The target is a DUF3597 domain-containing protein from Gammaproteobacteria.

Target sequence: MSLFNSILEKLGIGSSTAAEVPVAGQPASAAAIPVVDVVTKLEGLAASHAEKLNWKASIVDLLKLLGLDSSLTARKELAAELGCPAQQMGDSAQMNVWLHKTVLQKLAQNGGNIPQDLMN

Starting minibinder sequence: DIYKKKILKILQDMQLDVSNIITYIYIELQKLKDKGKDGSDEYKELSIMYARLNIILKILVDMYDFVASQ

The predicted pose of the binder on its target:
């Protein structure tokens, strides 16, 4: 199972894929696809979490919030899975910024509703 | 043993905290650079902190590897 699919499962996005195929015969229009409100879900998790986690700006904190491995090794594996350029993988700060943006962007592409300003 | 596991946990937690701080500083350096302020005193001060914290992170990684190899 891919590390990104683990993120989808923790957010409840992948678990409903077959059941949320549609509204019958529907074209592949993003406007008609049921979505998970990622912000509301993550804020709900953060409210019950013992540690205050800055998931809006930190991939480390986002992974911690989801109960996933947030170690450097895990982040490198996720970055490689998602296609992070090698130059950015050599600097953990550049990798972390790339990862945070890319994960949120891919969540939005896979049935998550995410405000655009979080993906910048 | 139980002490080794505690030390490794502490080192891991420190690595994650330092990695968060380094990433926040990197973001601020990029914002200043985008505004053309990469010659400013603020940029120079943050750049020094960035370099120092990367050294600390390297030390924490090396300490983790040392303890793990015991």
């Amino acid at each position: 199972m891919s590390l990104f699919n683990s993120i989808l499962e923790k957010l409840g996005i992948g678990s409903s894929t077959a059941a949320e195929v549609p509204v019958a015969g529907q074209p592949a229009s993003a406007a008609a696809i049921p979505v998970v409100d990622v912000v509301t879900k993550l804020e709900g998790l953060a409210a019950s979490h013992a540690e205050k986690l800055n998931w809006k700006a930190s991939i480390v904190d986002l992974l911690k919030l989801l109960g996933l491995d947030s170690s450097l090794t895990a982040r490198k594996e996720l970055a490689a899975e998602l296609g992070c350029p090698a130059q950015q993988m050599g600097d953990s700060a550049q990798m972390n910024v790339w990862l945070h943006k890319t994960v949120l962007q891919k969540l939005a592409q896979n049935g998550g509703n995410i405000p655009q300003d979080l993906m910048n | 043993d139980i002490y080794k596991k505690k030390i490794l946990k502490i080192l891991q937690d420190m690595q994650l905290d330092v990695s968060n701080i380094i990433t926040y500083i990197y973001i601020e350096l990029q914002k200043l650079k985008d505004k053309g302020k990469d010659g400013s005193d603020e940029y120079k001060e943050l750049s020094i902190m960035y370099a120092r914290l990367n050294i600390i992170l390297k030390i924490l990684v090396d300490m983790y590897d040392f303890v793990a190899s015991q």

All the structures and binding outcomes described here are computed predictions, and none has been measured.

What happens when the binder changes from T to Q at position 23? T23 sits in the binder's first helix, where it rests against the target's A93 and N96 and forms a hydrogen bond with N96.

The mutant ranks worse, so the starting design remains the baseline, the best design so far and the one the next step builds on. Q23 reaches the backbone of the target's A57 with a hydrogen bond and leans on V97, but it gives up the contacts threonine made. A short polar side chain probably fits this spot better than a long one that finds its partner elsewhere.

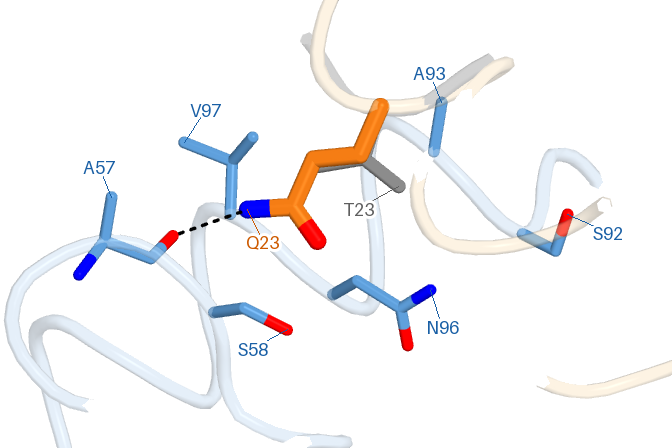
T to Q at binder position 23, with the old side chain in gray, the new one in orange, and target residues including A57, A93, N96 and V97 in blue. In every panel, a dashed line is a polar contact in that particular model; the description keeps to bonds found in a majority of the models.

How does the design respond to Y to V at position 26? This tyrosine, about a turn further along the first helix, lies across the target's A93, Q94 and V97.

It ranks far worse, and the mutation is dropped. The variant cannot be placed on the target with confidence, so there are no new contacts to read. Valine is hydrophobic but small, and it likely cannot cover the stretch of target helix that the aromatic ring spans.

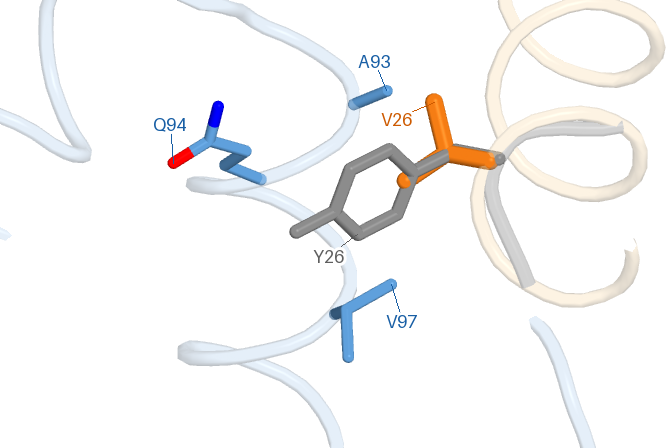
Y to V at binder position 26, overlaid on the earlier design's pose beside the target's A93, Q94 and V97.

What about Y to V at position 50, in the binder's second helix? Y50 forms a hydrogen bond with D91, in a target loop, and sits against the target's A93.

This step also ranks far worse than the baseline, and Y50 stays. No reliable binding arrangement emerges for the mutant. Valine removes both the hydroxyl and the ring, so this step alone cannot say which matters more, though a side chain this short plausibly fails to reach the target.

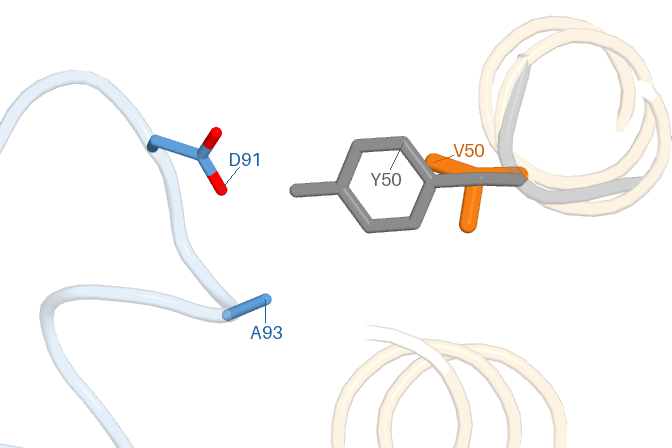
Y to V at binder position 50, overlaid on the earlier design's pose beside the target's D91 and A93.

What does Y to N at position 26 do? Here a small polar amide replaces the ring that covers the target's A93, Q94 and V97.

The result ranks far worse and is set aside. Its position on the target is too uncertain to interpret. With both a small greasy residue and a small polar one falling short, the likely requirement at position 26 is a broad surface like tyrosine's.

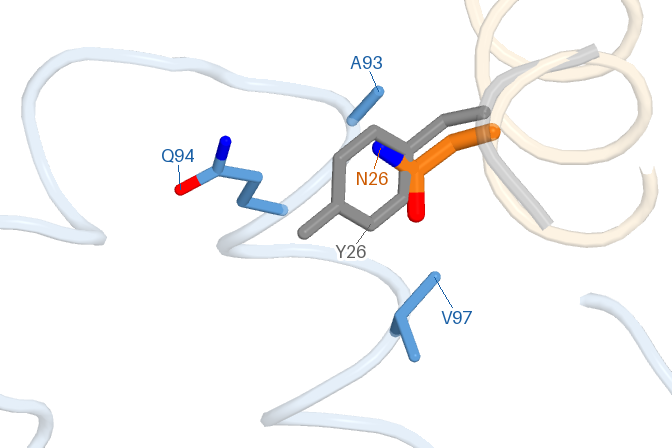
Y to N at binder position 26, with the target's A93, Q94 and V97.

Where does I to T at position 22 lead? I22, in the first helix, only grazes the target's A93.

The mutant ranks better and becomes the baseline. T22 brushes A93 just as lightly as isoleucine did, so the contacts do not explain the gain. A smaller, more polar residue may be more comfortable at the edge of the interface, but that is a guess.

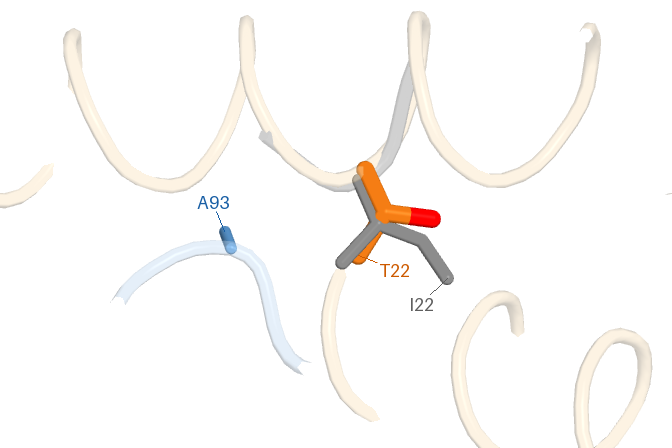
I to T at binder position 22, with the target's A93.

With T22 in place, how does Y to N at position 26 fare? In this baseline the tyrosine still lies over the target's A93, Q94 and V97.

It ranks worse, and Y26 is kept. This time the contacts can be read: N26 touches only A93, leaving Q94 and V97 behind, and the binder's T23 loses its own contact with A93. That supports the idea that the large ring covers this patch, and suggests it also helps seat its neighbor.

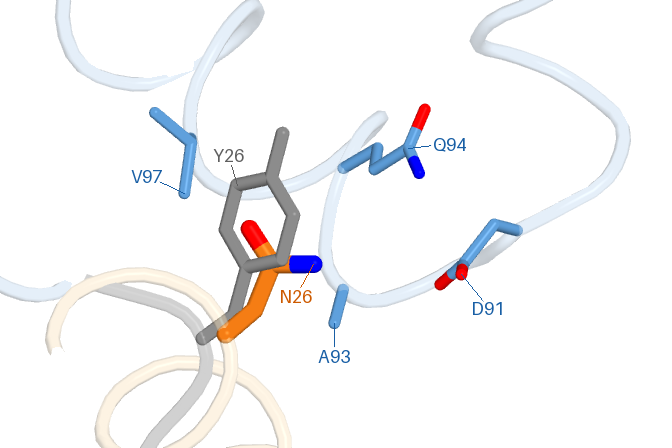
Y to N at binder position 26, with the target's D91, A93, Q94 and V97.

What comes of L to E at position 16? This first-helix leucine nestles against the target's V60 and K64, and the mutation puts a negative charge in its place.

The two designs rank about the same, so the baseline keeps L16. E16 holds on to V60 and K64, forms a salt bridge with K64, and on the nearby target loop it touches S70 and makes hydrogen bonds to S70 and the backbone of S71. One reading is that these interactions only just repay the cost of pulling a charged group away from water. A richer set of contacts does not guarantee a better rank.

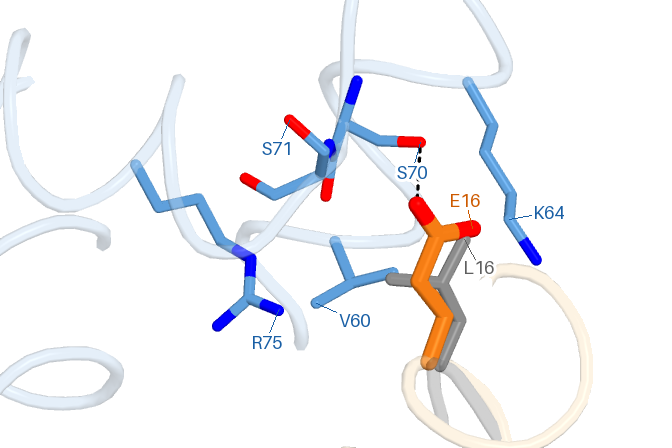
L to E at binder position 16, with the target's V60, K64, S70, S71 and R75.

Next door, what is the effect of D to Y at position 17? The aspartate makes only glancing contact with the target's K64.

The ranking is essentially unchanged, and the mutation is not carried forward. Y17 finds no lasting partner on the target. Since a small acid and a large aromatic do about equally well, this position probably contributes little to the interface.

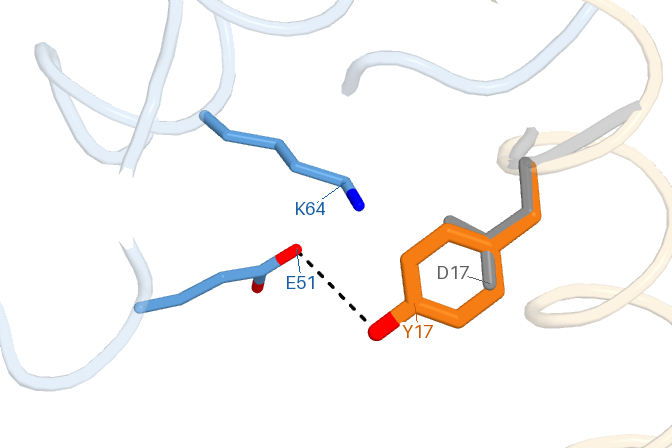
D to Y at binder position 17, with the target's E51 and K64.

How does Y to F at position 50 compare? In the current baseline Y50 rests on the target's A93, without the hydrogen bond to D91 seen in the starting design. Phenylalanine is the same side chain minus the hydroxyl.

The mutant ranks about level with the baseline, which retains Y50. F50 sits against A93 just as tyrosine does. Set beside the large drop with valine, although that came on an earlier baseline, this suggests that the ring does the important work and the hydroxyl is dispensable here.

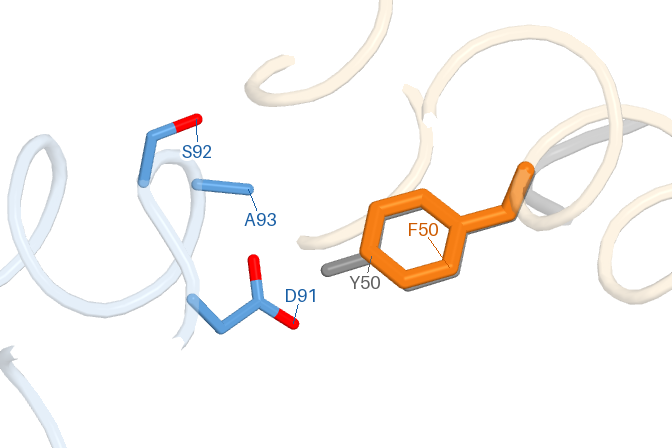
Y to F at binder position 50, with the target's D91, S92 and A93.

What follows from Q to E at position 15? Q15 lies in the first helix and has no consistent contact with the target. Glutamate is nearly the same shape but carries a negative charge.

This step ranks better, and E15 joins T22 in the baseline. The new side chain forms a salt bridge with the target's R75, lies against L72 and makes a hydrogen bond to the L72 backbone. Meanwhile the binder's S19 switches its hydrogen bond from the target's N96 to R75. Because the shape hardly changes, the charge is the likely cause, turning an idle position into a partner for the arginine.

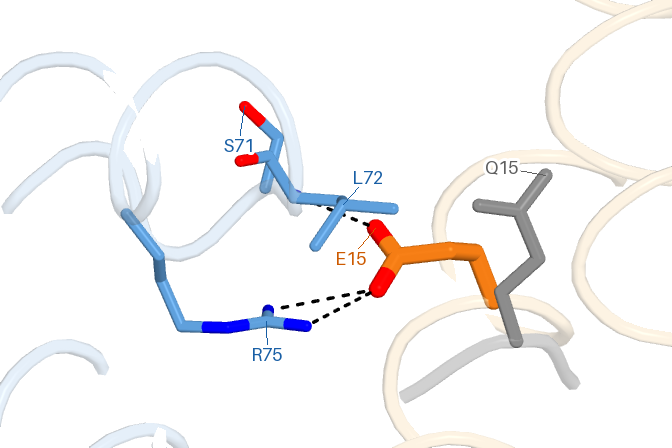
Q to E at binder position 15, with the target's S71, L72 and R75.

On this baseline, what does L to E at position 16 bring? The leucine now touches the target's S70 as well as V60 and K64.

The design ranks better, and E16 is carried forward. Glutamate preserves those contacts while adding a salt bridge to K64 and hydrogen bonds to S70 and the backbone of S71. Elsewhere, the binder's S19 regains its hydrogen bond with the target's N96, and E15 loses its bond to the target's L72 backbone.

E16 made these same contacts earlier, when the ranking did not move, and the two baselines differ only at position 15. Perhaps the pairing of E15 with R75 holds this part of the helix where E16's interactions pay off. Whatever the mechanism, a neutral mutation can be worth another try once a neighbor changes.

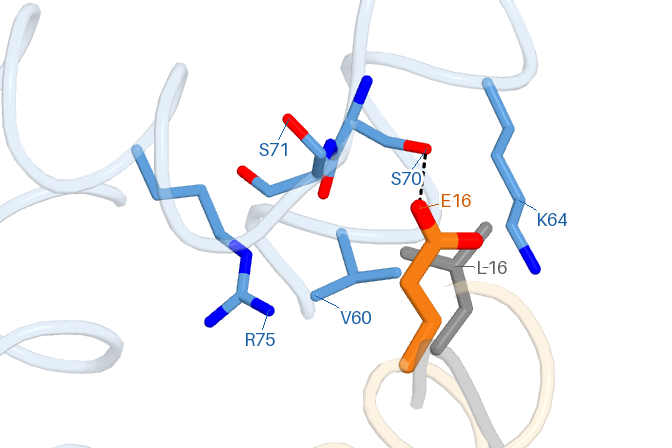
L to E at binder position 16, shown among the target's V60, K64, S70, S71 and R75.

How does K to R at position 5 play out? K5 is near the start of the first helix and has no stable contact with the target.

There is no real change in rank, so K5 stays. R5 does not engage the target either. The swap keeps a positive charge at a position away from the interface, which is presumably why it matters so little.

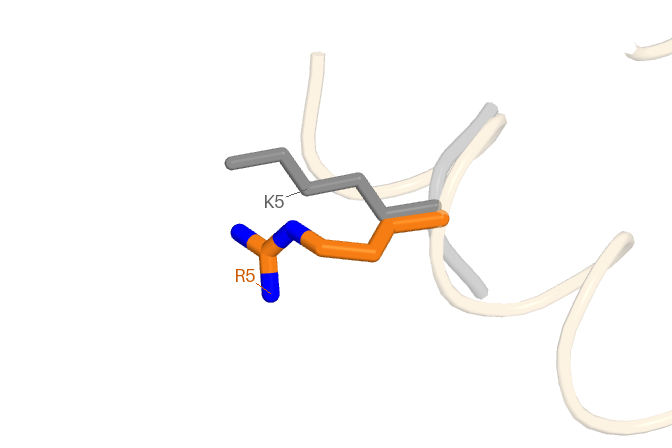
K to R at binder position 5, with no target residue near enough to draw.

With both glutamates present, what happens with T to Q at position 23? T23 now rests against the target's A93 and makes a hydrogen bond with N96.

The mutant ranks worse and is discarded. Q23 again bonds to the backbone of the target's A57, and it touches N96 and V97, but the A93 contact and the N96 hydrogen bond are gone. The binder's N20 also loses its contact with the target's V60. Glutamine has now fallen short on two baselines, which suggests that its extra length disturbs a close fit.

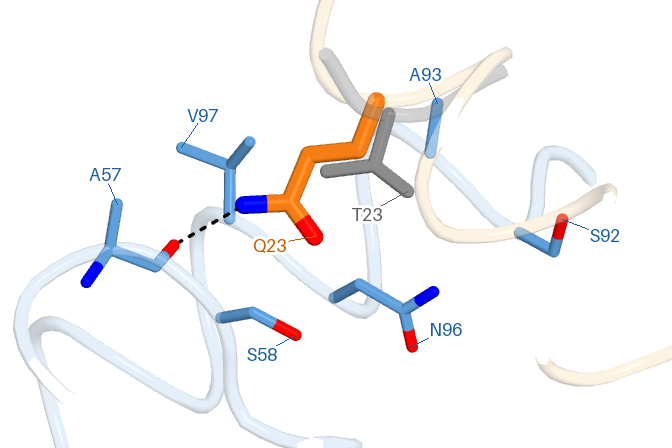
T to Q at binder position 23, with target residues including A57, A93, N96 and V97.

What is the result of E to Q at position 28? This first-helix glutamate has no persistent partner on the target, and the mutation removes its charge.

The variant ranks about the same, and the baseline keeps E28. Q28 likewise makes no dependable contact. The difference between these two amino acids mattered at position 15, so charge seems to count where there is an opposite charge on the target to meet it.

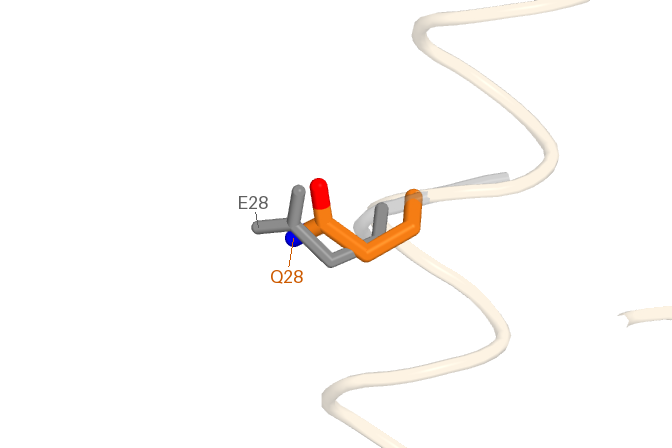
E to Q at binder position 28, with no target residue close enough to show.

Where does E to W at position 15 leave the design? E15 forms a salt bridge with the target's R75, and tryptophan replaces it with a large, uncharged ring system.

It ranks far worse, so E15 remains. The prediction no longer settles on a trustworthy arrangement of the two chains. Losing the salt bridge is probably only part of the reason, since earlier designs docked with an uncharged glutamine here. Tryptophan's bulk may also crowd the target around L72 and R75.

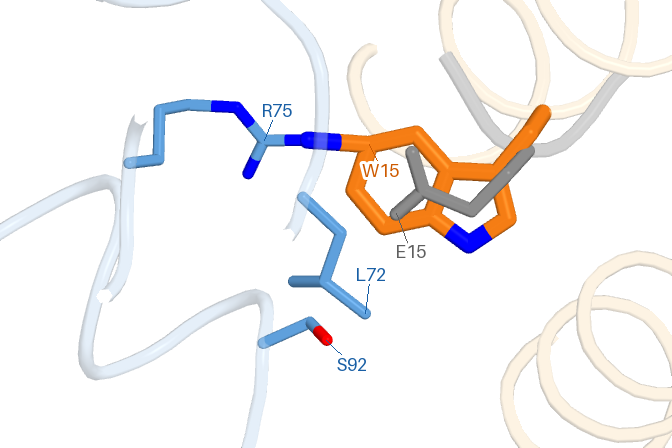
E to W at binder position 15, with the target's L72, R75 and S92.

What does I to T at position 10 change? I10 belongs to the first helix and makes no sustained contact with the target.

The ranking holds about steady, and the mutation is not adopted. T10 also stays out of the interface. The same substitution helped at position 22, so that gain probably reflects its location more than any general benefit of threonine.

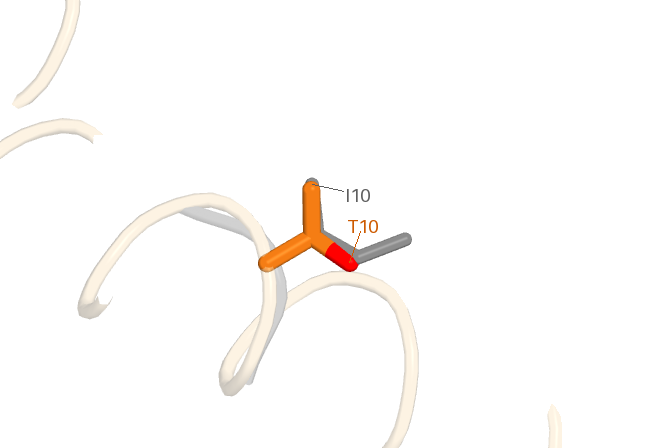
I to T at binder position 10, with no target residue within drawing range.

The best design overall carries I to T at position 22, Q to E at position 15 and L to E at position 16. It ranks far better than the starting design, and its interface is predicted with confidence.

Final sequence: DIYKKKILKILQDMEEDVSNITTYIYIELQKLKDKGKDGSDEYKELSIMYARLNIILKILVDMYDFVASQ

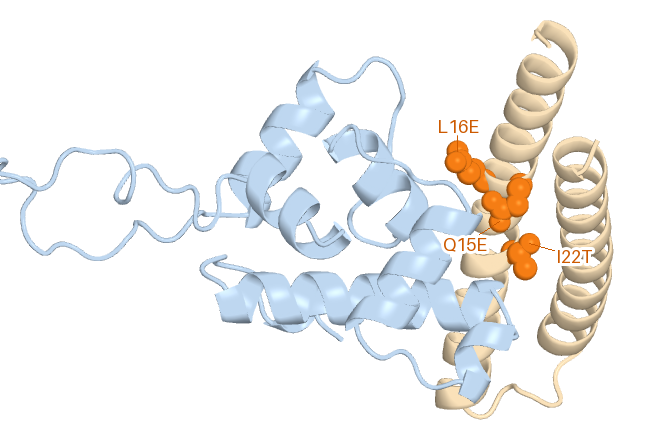
The whole final complex, with the target in pale blue, the binder in pale orange, and the side chains that differ from the start as orange spheres.

So what does this target want from a binder? The predictions favor aromatic rings against the target helix that carries A93, Q94 and V97. The binder's Y26 covers that patch, with I27 alongside on V97, while Y50 meets A93 from the second helix. Y50 also bonds to the target's D91 in the final design, although phenylalanine did about as well on an earlier baseline.

In the middle of the interface, the favored design uses compact polar side chains. The binder's T23 touches the target's A93 and bonds to N96. The binder's S19 links the target's R75 and N96, and its N20 bonds to the target's S58 and D61, though neither S19 nor N20 was tested by mutation. At the edge, threonine is preferred over isoleucine at position 22, for reasons the contacts do not reveal.

Facing the target's positive charges, the predictions favor acids: E15 for R75 and, once that is in place, E16 for K64 and the loop at S70 and S71. They disfavor small replacements for the rings at positions 26 and 50, the longer glutamine at position 23, and bulky tryptophan at position 15. The mutations tried at positions 5, 10, 17 and 28, which gain no partner on the target, make little predicted difference.